Designing a minibinder against a TetR-type protein

An arginine that hydrogen-bonds to the binder's backbone marks this site on the target, an HTH tetR-type domain-containing protein from Actinomycetes. All structures and binding outcomes here are computer predictions, not laboratory measurements.

Target sequence: MSPRSGLTTERVVRGAAQLADEIGFDKLTLSAVARRFGVKDPSLYVHVRNLHDLRVRVALLASGELNERIGSAVAGRSGRDALIAFADAYRSYVLDHPERYAATQIRMDPAEVGDEPALLRSIELTTAVLRGYHLDDIAALDAARLLRSTFHGFATLEASGGFAHSRPAADSWPHIVEALHRTLSTWPSRD

Starting 64-residue minibinder: MKLFKYLEGLTSEEKVIFRAAIYLMPSFPDINLHDDEFDEATQEFLERLAKKVIEREKERRRRR

Here is the predicted structure of the unmutated complex.
Amino acid sequence: MSPRSGLTTERVVRGAAQLADEIGFDKLTLSAVARRFGVKDPSLYVHVRNLHDLRVRVALLASGELNERIGSAVAGRSGRDALIAFADAYRSYVLDHPERYAATQIRMDPAEVGDEPALLRSIELTTAVLRGYHLDDIAALDAARLLRSTFHGFATLEASGGFAHSRPAADSWPHIVEALHRTLSTWPSRD
Amino acid sequence: MKLFKYLEGLTSEEKVIFRAAIYLMPSFPDINLHDDEFDEATQEFLERLAKKVIEREKERRRRR
Repeated sequence: MSPRSGLTTERVVRGAAQLADEIGFDKLTLSAVARRFGVKDPSLYVHVRNLHDLRVRVALLASGELNERIGSAVAGRSGRDALIAFADAYRSYVLDHPERYAATQIRMDPAEVGDEPALLRSIELTTAVLRGYHLDDIAALDAARLLRSTFHGFATLEASGGFAHSRPAADSWPHIVEALHRTLSTWPSRD
Repeated sequence: MKLFKYLEGLTSEEKVIFRAAIYLMPSFPDINLHDDEFDEATQEFLERLAKKVIEREKERRRRR
């Protein structure tokens, strides 16, 4: 069987994301990805500059997937309904792809990101959730941190078995999202 | 240049949302929104993203 070059940057990044799901994002290496495609390491440098570049590209792919799942869920919704759909989709993605999701948490320089449609999408999704709560500037930033921390913390703890000794996490989740809604609805202004 | 200069095509409400998205959504690059000046790479990033958002919001406002 003769090997054929059909390798594209998109295929390399998607294959790396799949490998991260299998072995853990922190264990991703260029050698492991090359082995998965049956190529030698130098073949990958046509597509990515280094391991960090690959990790950034996986992070952006995962963010795009997360944004598409959230976008499908929040379409046509606003306010409380958008918050619930957003929260559920976020949790669902983390449960389906906990290691790929971990990639979205890496630090990136602005120069590394490029023109990514996922970031424009992020603005649109934030609008769908937060606009109806009429938060001032400081409150909106703090509310965004509250939402992200809650979604991230709950979903990653759930995915890693952190709630194994109590009632099912799925039973708590709707109550937690409702509490977030009430908090956003009553957020103090100007203080 | 402070952040708000990059956002001059947006309403006040839209500017608030732009900032919040950076904190809510994963995989935004590291940007200190309180900086009085941004380095060149951050300026270029903000200019590209903000331009697209401004165009999208203007289209949205025209449809209503």

Each variant is compared with the parent sequence, the best design so far. Edited residues are the binder's, and the partners they touch are the target's.

What does R19V/A21I do to the binder's second helix? Arg19 forms a salt bridge with Asp137, and Ala21 rests against Ile123 and Thr126. The pair is predicted to be severely damaging, with no reliable binding pose. Losing the bridge or crowding the alanine's space could be responsible.

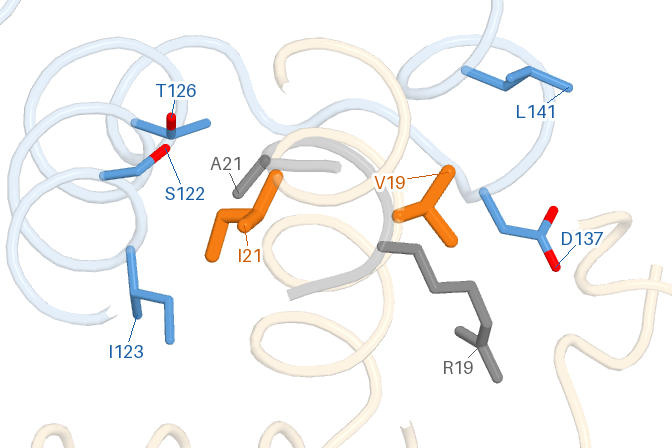
R19V/A21I near target Ile123, Thr126 and Asp137, with old side chains gray, new ones orange and target residues blue. In every panel, a dashed line is a polar contact in that particular model; the text follows the consensus of the predictions, so the two can differ.

How do the aromatic rings of L24W/M25F fare? Leu24 nestles among Phe86, Thr126, Ala144, Leu147 and Arg148. Met25, in the following loop, touches Phe86 and Ser122, and its backbone hydrogen-bonds to Arg148. Predicted affinity is far lower. No dependable pose emerges, perhaps because the rings are too bulky for these spaces.

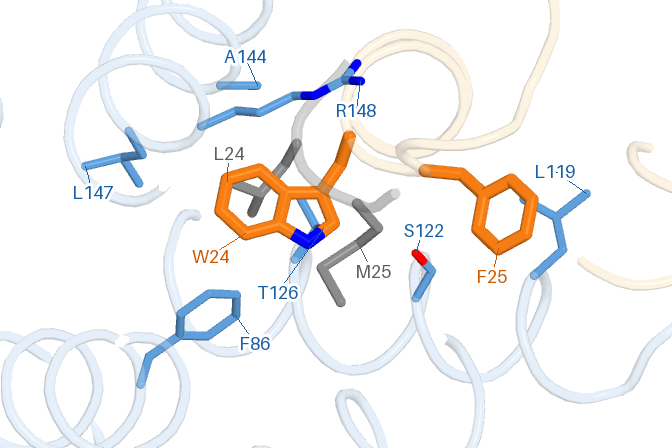
L24W/M25F beside target Phe86, Ser122, Leu147 and Arg148.

What about R19K/A20E, which changes the partner of Asp137 and the alanine lying against Ala140? It greatly underperforms in silico, and its placement is uncertain. Lysine keeps the positive charge, so the likelier problem is a charged glutamate in a small, largely nonpolar space.

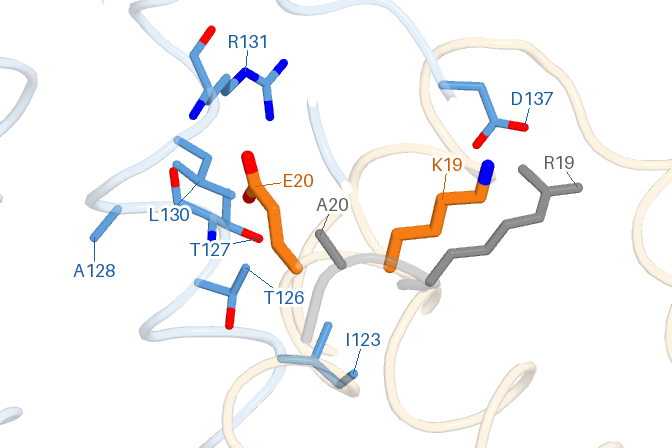
R19K/A20E overlaid on the parent's pose, near target Leu130, Arg131 and Asp137.

How does the loop respond to P29A/D30E? Pro29 contacts Pro110 and Val113, while Asp30 forms a salt bridge with Arg107 and a backbone hydrogen bond with Met108. Predicted affinity is much lower, with no convincing pose. Since the charge is preserved, losing proline's stiffness and packing is a plausible cause.

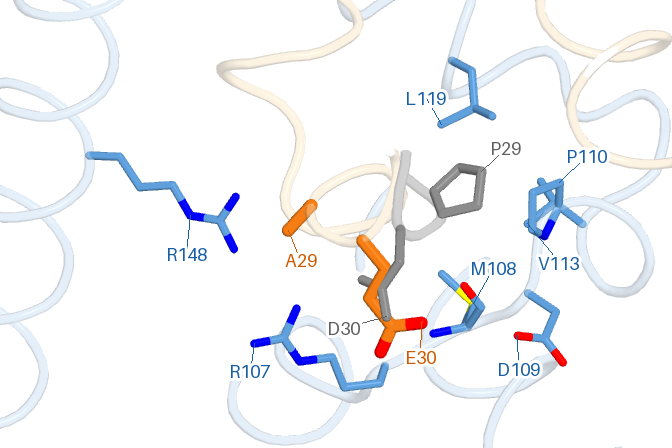
P29A/D30E overlaid on the parent's pose, near target Arg107, Pro110 and Val113.

What follows from A21K/I22A in the second helix? Ala21 faces Ile123 and Thr126, whereas Ile22 only grazes Arg148. The edits are predicted to be highly damaging, and the binder cannot be placed reliably. Like isoleucine earlier, lysine may be too large for position 21.

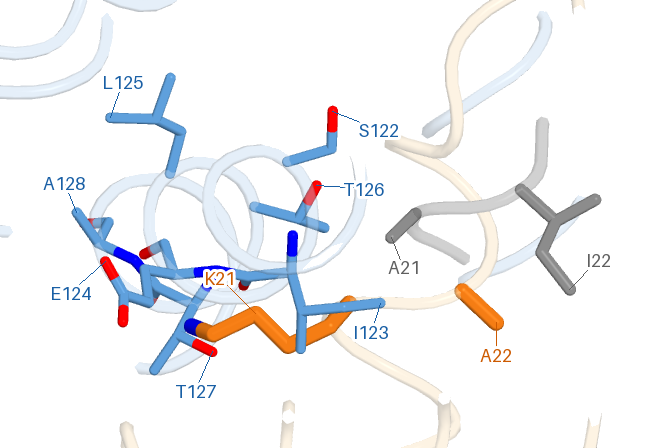
A21K/I22A overlaid on the parent's pose, near target Ile123 and Thr126.

What happens with F18D/F45N/R48E? Phe18 leans on Ile123. In the third helix, Phe45 touches Pro110, Val113 and Leu119, and Arg48 pairs with Asp115. The variant underperforms badly in silico and lacks a trustworthy pose. Two hydrophobic side chains become polar and an attraction becomes a likely repulsion, any of which could contribute.

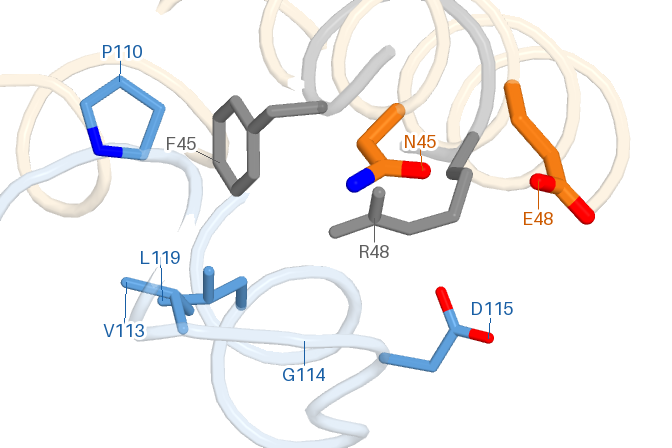
F45N/R48E overlaid on the parent's pose, near target Val113, Asp115 and Leu119.

How does F18L/D30G compare? It replaces the ring against Ile123 and the aspartate bonded to Arg107 and Met108. Modelled affinity is far lower, and the pose is unresolved. Leucine may cover Ile123 less well, or glycine may leave the loop too flexible.

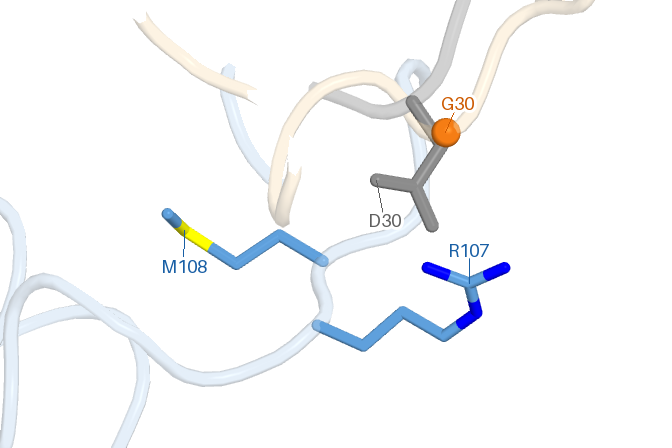
D30G beside target Arg107 and Met108.

What is the effect of M25I/R56E? Met25 contacts Phe86, Ser122 and Arg148, and Arg56 in the third helix forms a salt bridge with Glu124. The combination is predicted to be very damaging, leaving no credible pose. Branched isoleucine may fit poorly where flexible methionine lies, and glutamate probably repels Glu124.

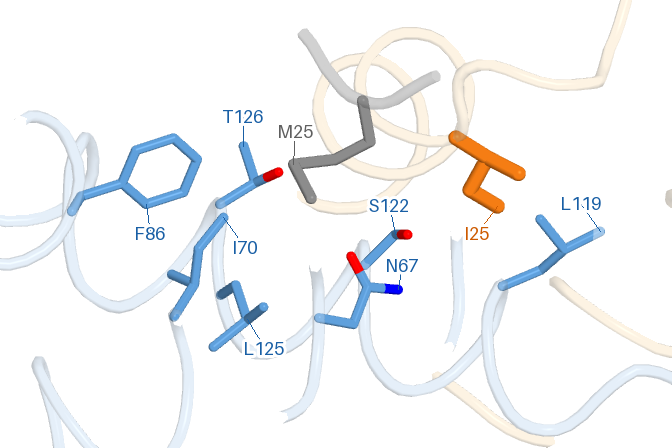
M25I overlaid on the parent's pose, near target Ile70, Phe86 and Ser122.

What does S27G/H34Y do in the loop? Ser27 hydrogen-bonds to the backbones of Ala59 and Thr104, while His34 has no steady partner. The variant outperforms in silico and becomes the parent sequence. Gly27 only brushes its neighbours, including Ser63 and Thr104, Tyr34 grazes Leu141, and binder Phe45 loses contact with Pro110. These contacts do not explain the gain, though glycine might let the loop relax.

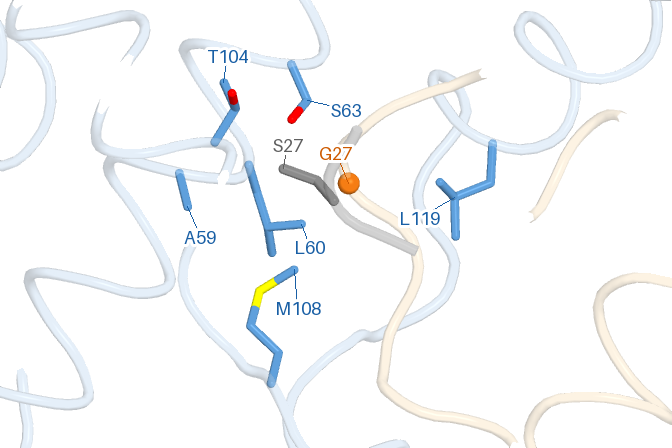
S27G among target Ala59, Ser63, Thr104 and Met108.

How does Y23H/D30F/T42S fare? Tyr23 in the second helix lies against Leu141 and Arg145, Asp30 pairs with Arg107, and Thr42 in the third helix touches Pro110. The set is predicted to be advantageous and is carried forward. His23 keeps both partners and adds a hydrogen bond to Arg145. Phe30 gives up the salt bridge but retains the packing against Arg107 and the backbone bond to Met108. Ser42 scarcely reaches Pro110, which binder Ile31 now contacts. An aromatic ring can sit favorably against arginine, but no edit can be credited alone.

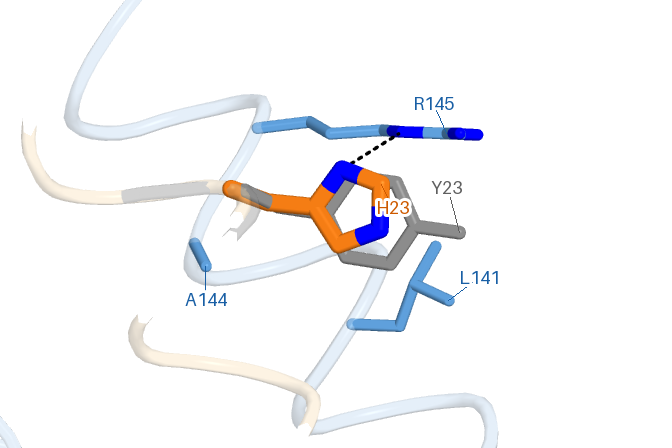
Y23H beside target Leu141, Ala144 and Arg145.

What comes of A20L/L24S? Ala20 meets Ala140, and Leu24 sits among Phe86, Thr126, Ala144 and Leu147. Predicted affinity is much lower. The binder shifts, with Leu20 against Leu141 and Ser24 hydrogen-bonded to Arg145, and binder Ile17 and Phe18 lose their respective contacts with Thr126 and Ile123. Extra bulk at 20 and lost hydrophobic packing at 24 may together unseat the helix.

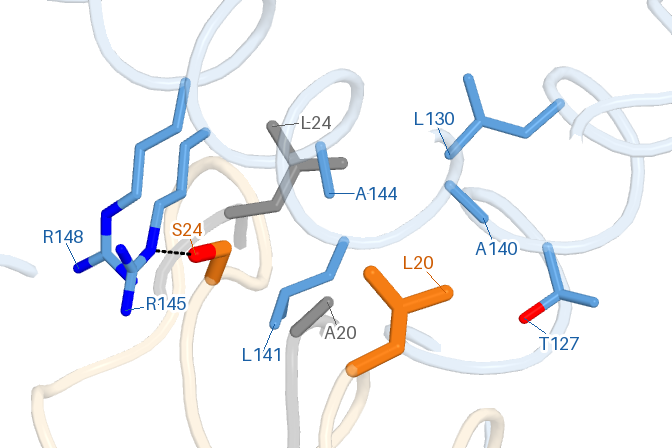
A20L/L24S near target Ala140, Leu141 and Arg145, with the old binder overlaid on the new pose.

And Y6N/A20L/Q43K? Ala20 touches Ala140, while Tyr6 and Gln43, in the first and third helices, have no lasting target contacts. This variant greatly underperforms in silico. Leu20 reaches Thr126, Leu130 and Ala140, and the other two positions stay out of contact, but binder Glu13, Ile17 and Val53 each lose some packing. Leucine probably acts as a wedge, although the other edits could affect the fold.

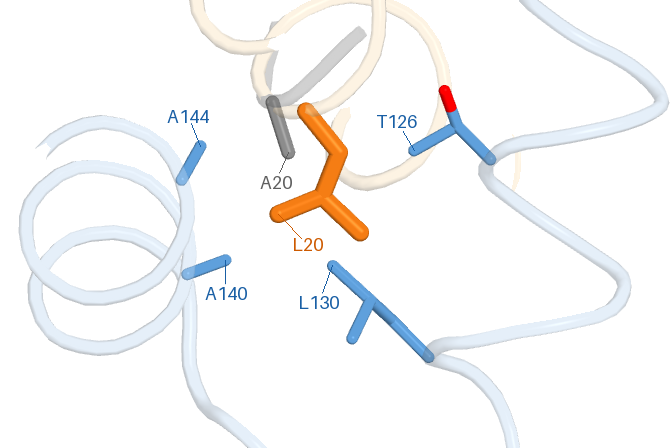
A20L among target Thr126, Leu130, Ala140 and Ala144.

What does F18A/F28Y/L49R change? Phe18 contacts Ile123, Phe28 in the loop touches Leu119 and Ser122, and Leu49 in the third helix also meets Leu119. The edits are predicted to be severely damaging, with no settled pose. This largely hydrophobic patch seems ill suited to some combination of a missing ring, an added hydroxyl and a new charge.

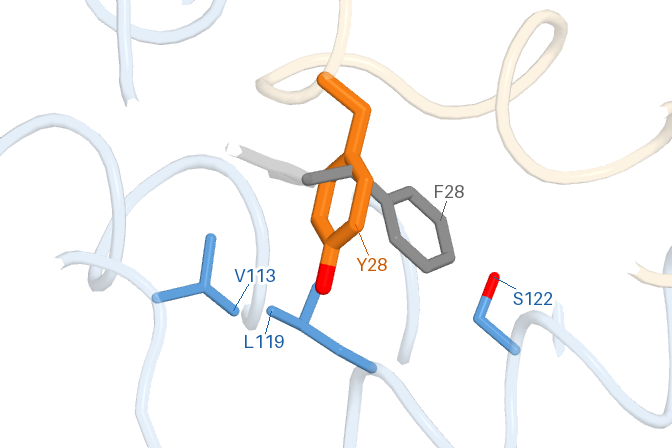
F28Y beside target Val113, Leu119 and Ser122.

How does H23Y/E57R compare? His23 touches Leu141 and hydrogen-bonds to Arg145, while Glu57 in the third helix has no regular partner. Predicted affinity is higher, making this the parent sequence. The restored Tyr23 lies against Leu141 and Arg145, and its backbone bonds to Arg148. Arg57 makes no steady contact. Binder Ile17, Arg19 and Pro26 gain packing on Ile123, Leu141 and Tyr90 respectively, although Arg19 loses its bridge to Asp137. The gain might reflect subtle reseating or the altered overall charge.

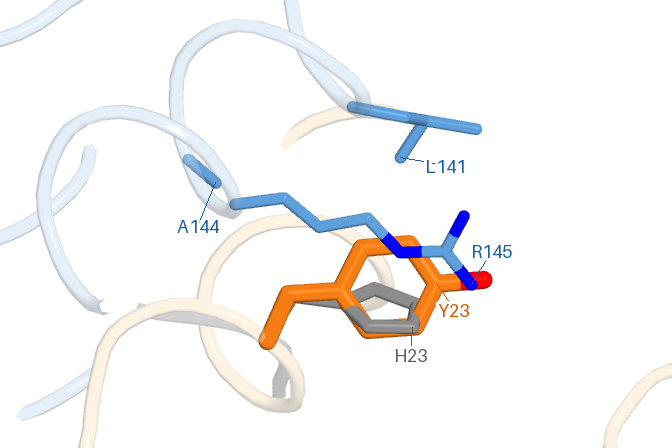
H23Y beside target Leu141, Ala144 and Arg145.

What happens with L24S/Y34M? Leu24 contacts Phe86, Thr126 and Leu147, whereas Tyr34 only skims Leu141. Computed affinity is far lower, and no reliable pose is found. Both variants carrying Ser24 fare poorly, suggesting that this pocket needs a hydrophobic side chain.

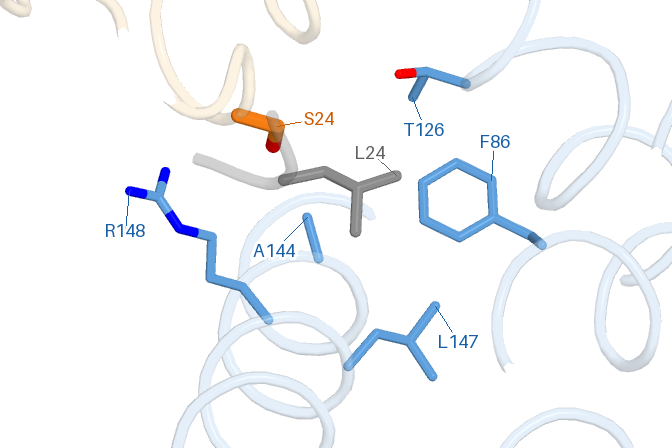
L24S overlaid on the parent's pose, near target Phe86, Thr126 and Leu147.

What about A20V/Y23R? Ala20 lightly touches Thr126, Leu130, Ala140, Leu141 and Ala144, and Tyr23 rests on Leu141 and Arg145. The variant underperforms by a wide margin in silico. Val20 presses more closely on the same neighbours, while Arg23 keeps Leu141 and the backbone bond to Arg148 but loses Arg145. Binder Met25 parts from Asn67 and Ile70, and Phe30 loses its bond to Met108. Crowding by valine or repulsion between Arg23 and target Arg145 could be the cause.

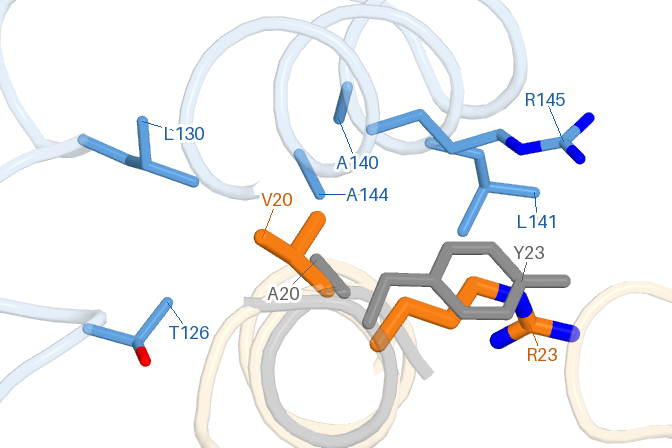
A20V/Y23R near target Thr126, Ala140, Leu141 and Arg145.

The best design overall is the H23Y/E57R variant, which differs from the start by S27G/D30F/H34Y/T42S/E57R. It far outperforms the start in silico, and its interface is predicted with confidence.

Final sequence: MKLFKYLEGLTSEEKVIFRAAIYLMPGFPFINLYDDEFDEASQEFLERLAKKVIERRKERRRRR

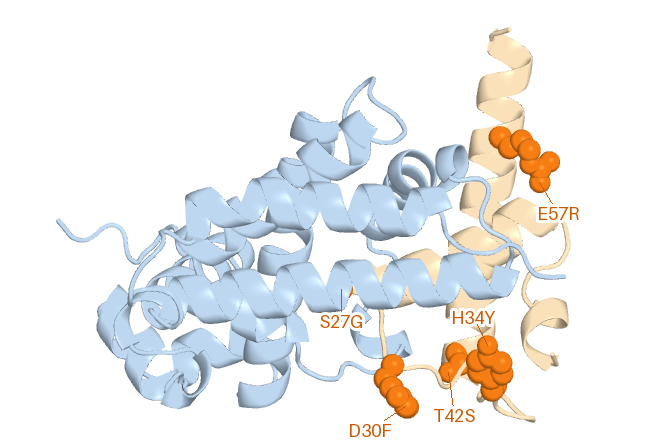
The final complex, with the target pale blue, the binder pale orange and side chains that differ from the start as orange spheres.

Because the edits come in groups, preferences at single positions remain inferences. In the binder's second helix, the predictions favor hydrophobic Ile17 and Phe18 against target Ile123, small alanines at 20 and 21, a ring at 23 against target Leu141 and Arg145, and leucine at 24 beside target Phe86. In the loop, they favor flexible Met25 with its backbone bond to target Arg148, prolines at 26 and 29, glycine at 27, and phenylalanines at 28 and 30.

In the third helix, they favor hydrophobic Phe45, Leu49 and Val53 over target Leu119 and Ile123, with positive Arg48 and Lys52 facing target Asp115, and Arg56 and Arg60 facing target Glu124. They argue against extra bulk at binder positions 20 and 21, serine at 24, aromatic rings at 24 and 25 together, polar replacements in the hydrophobic face, and acidic side chains opposite the target's own.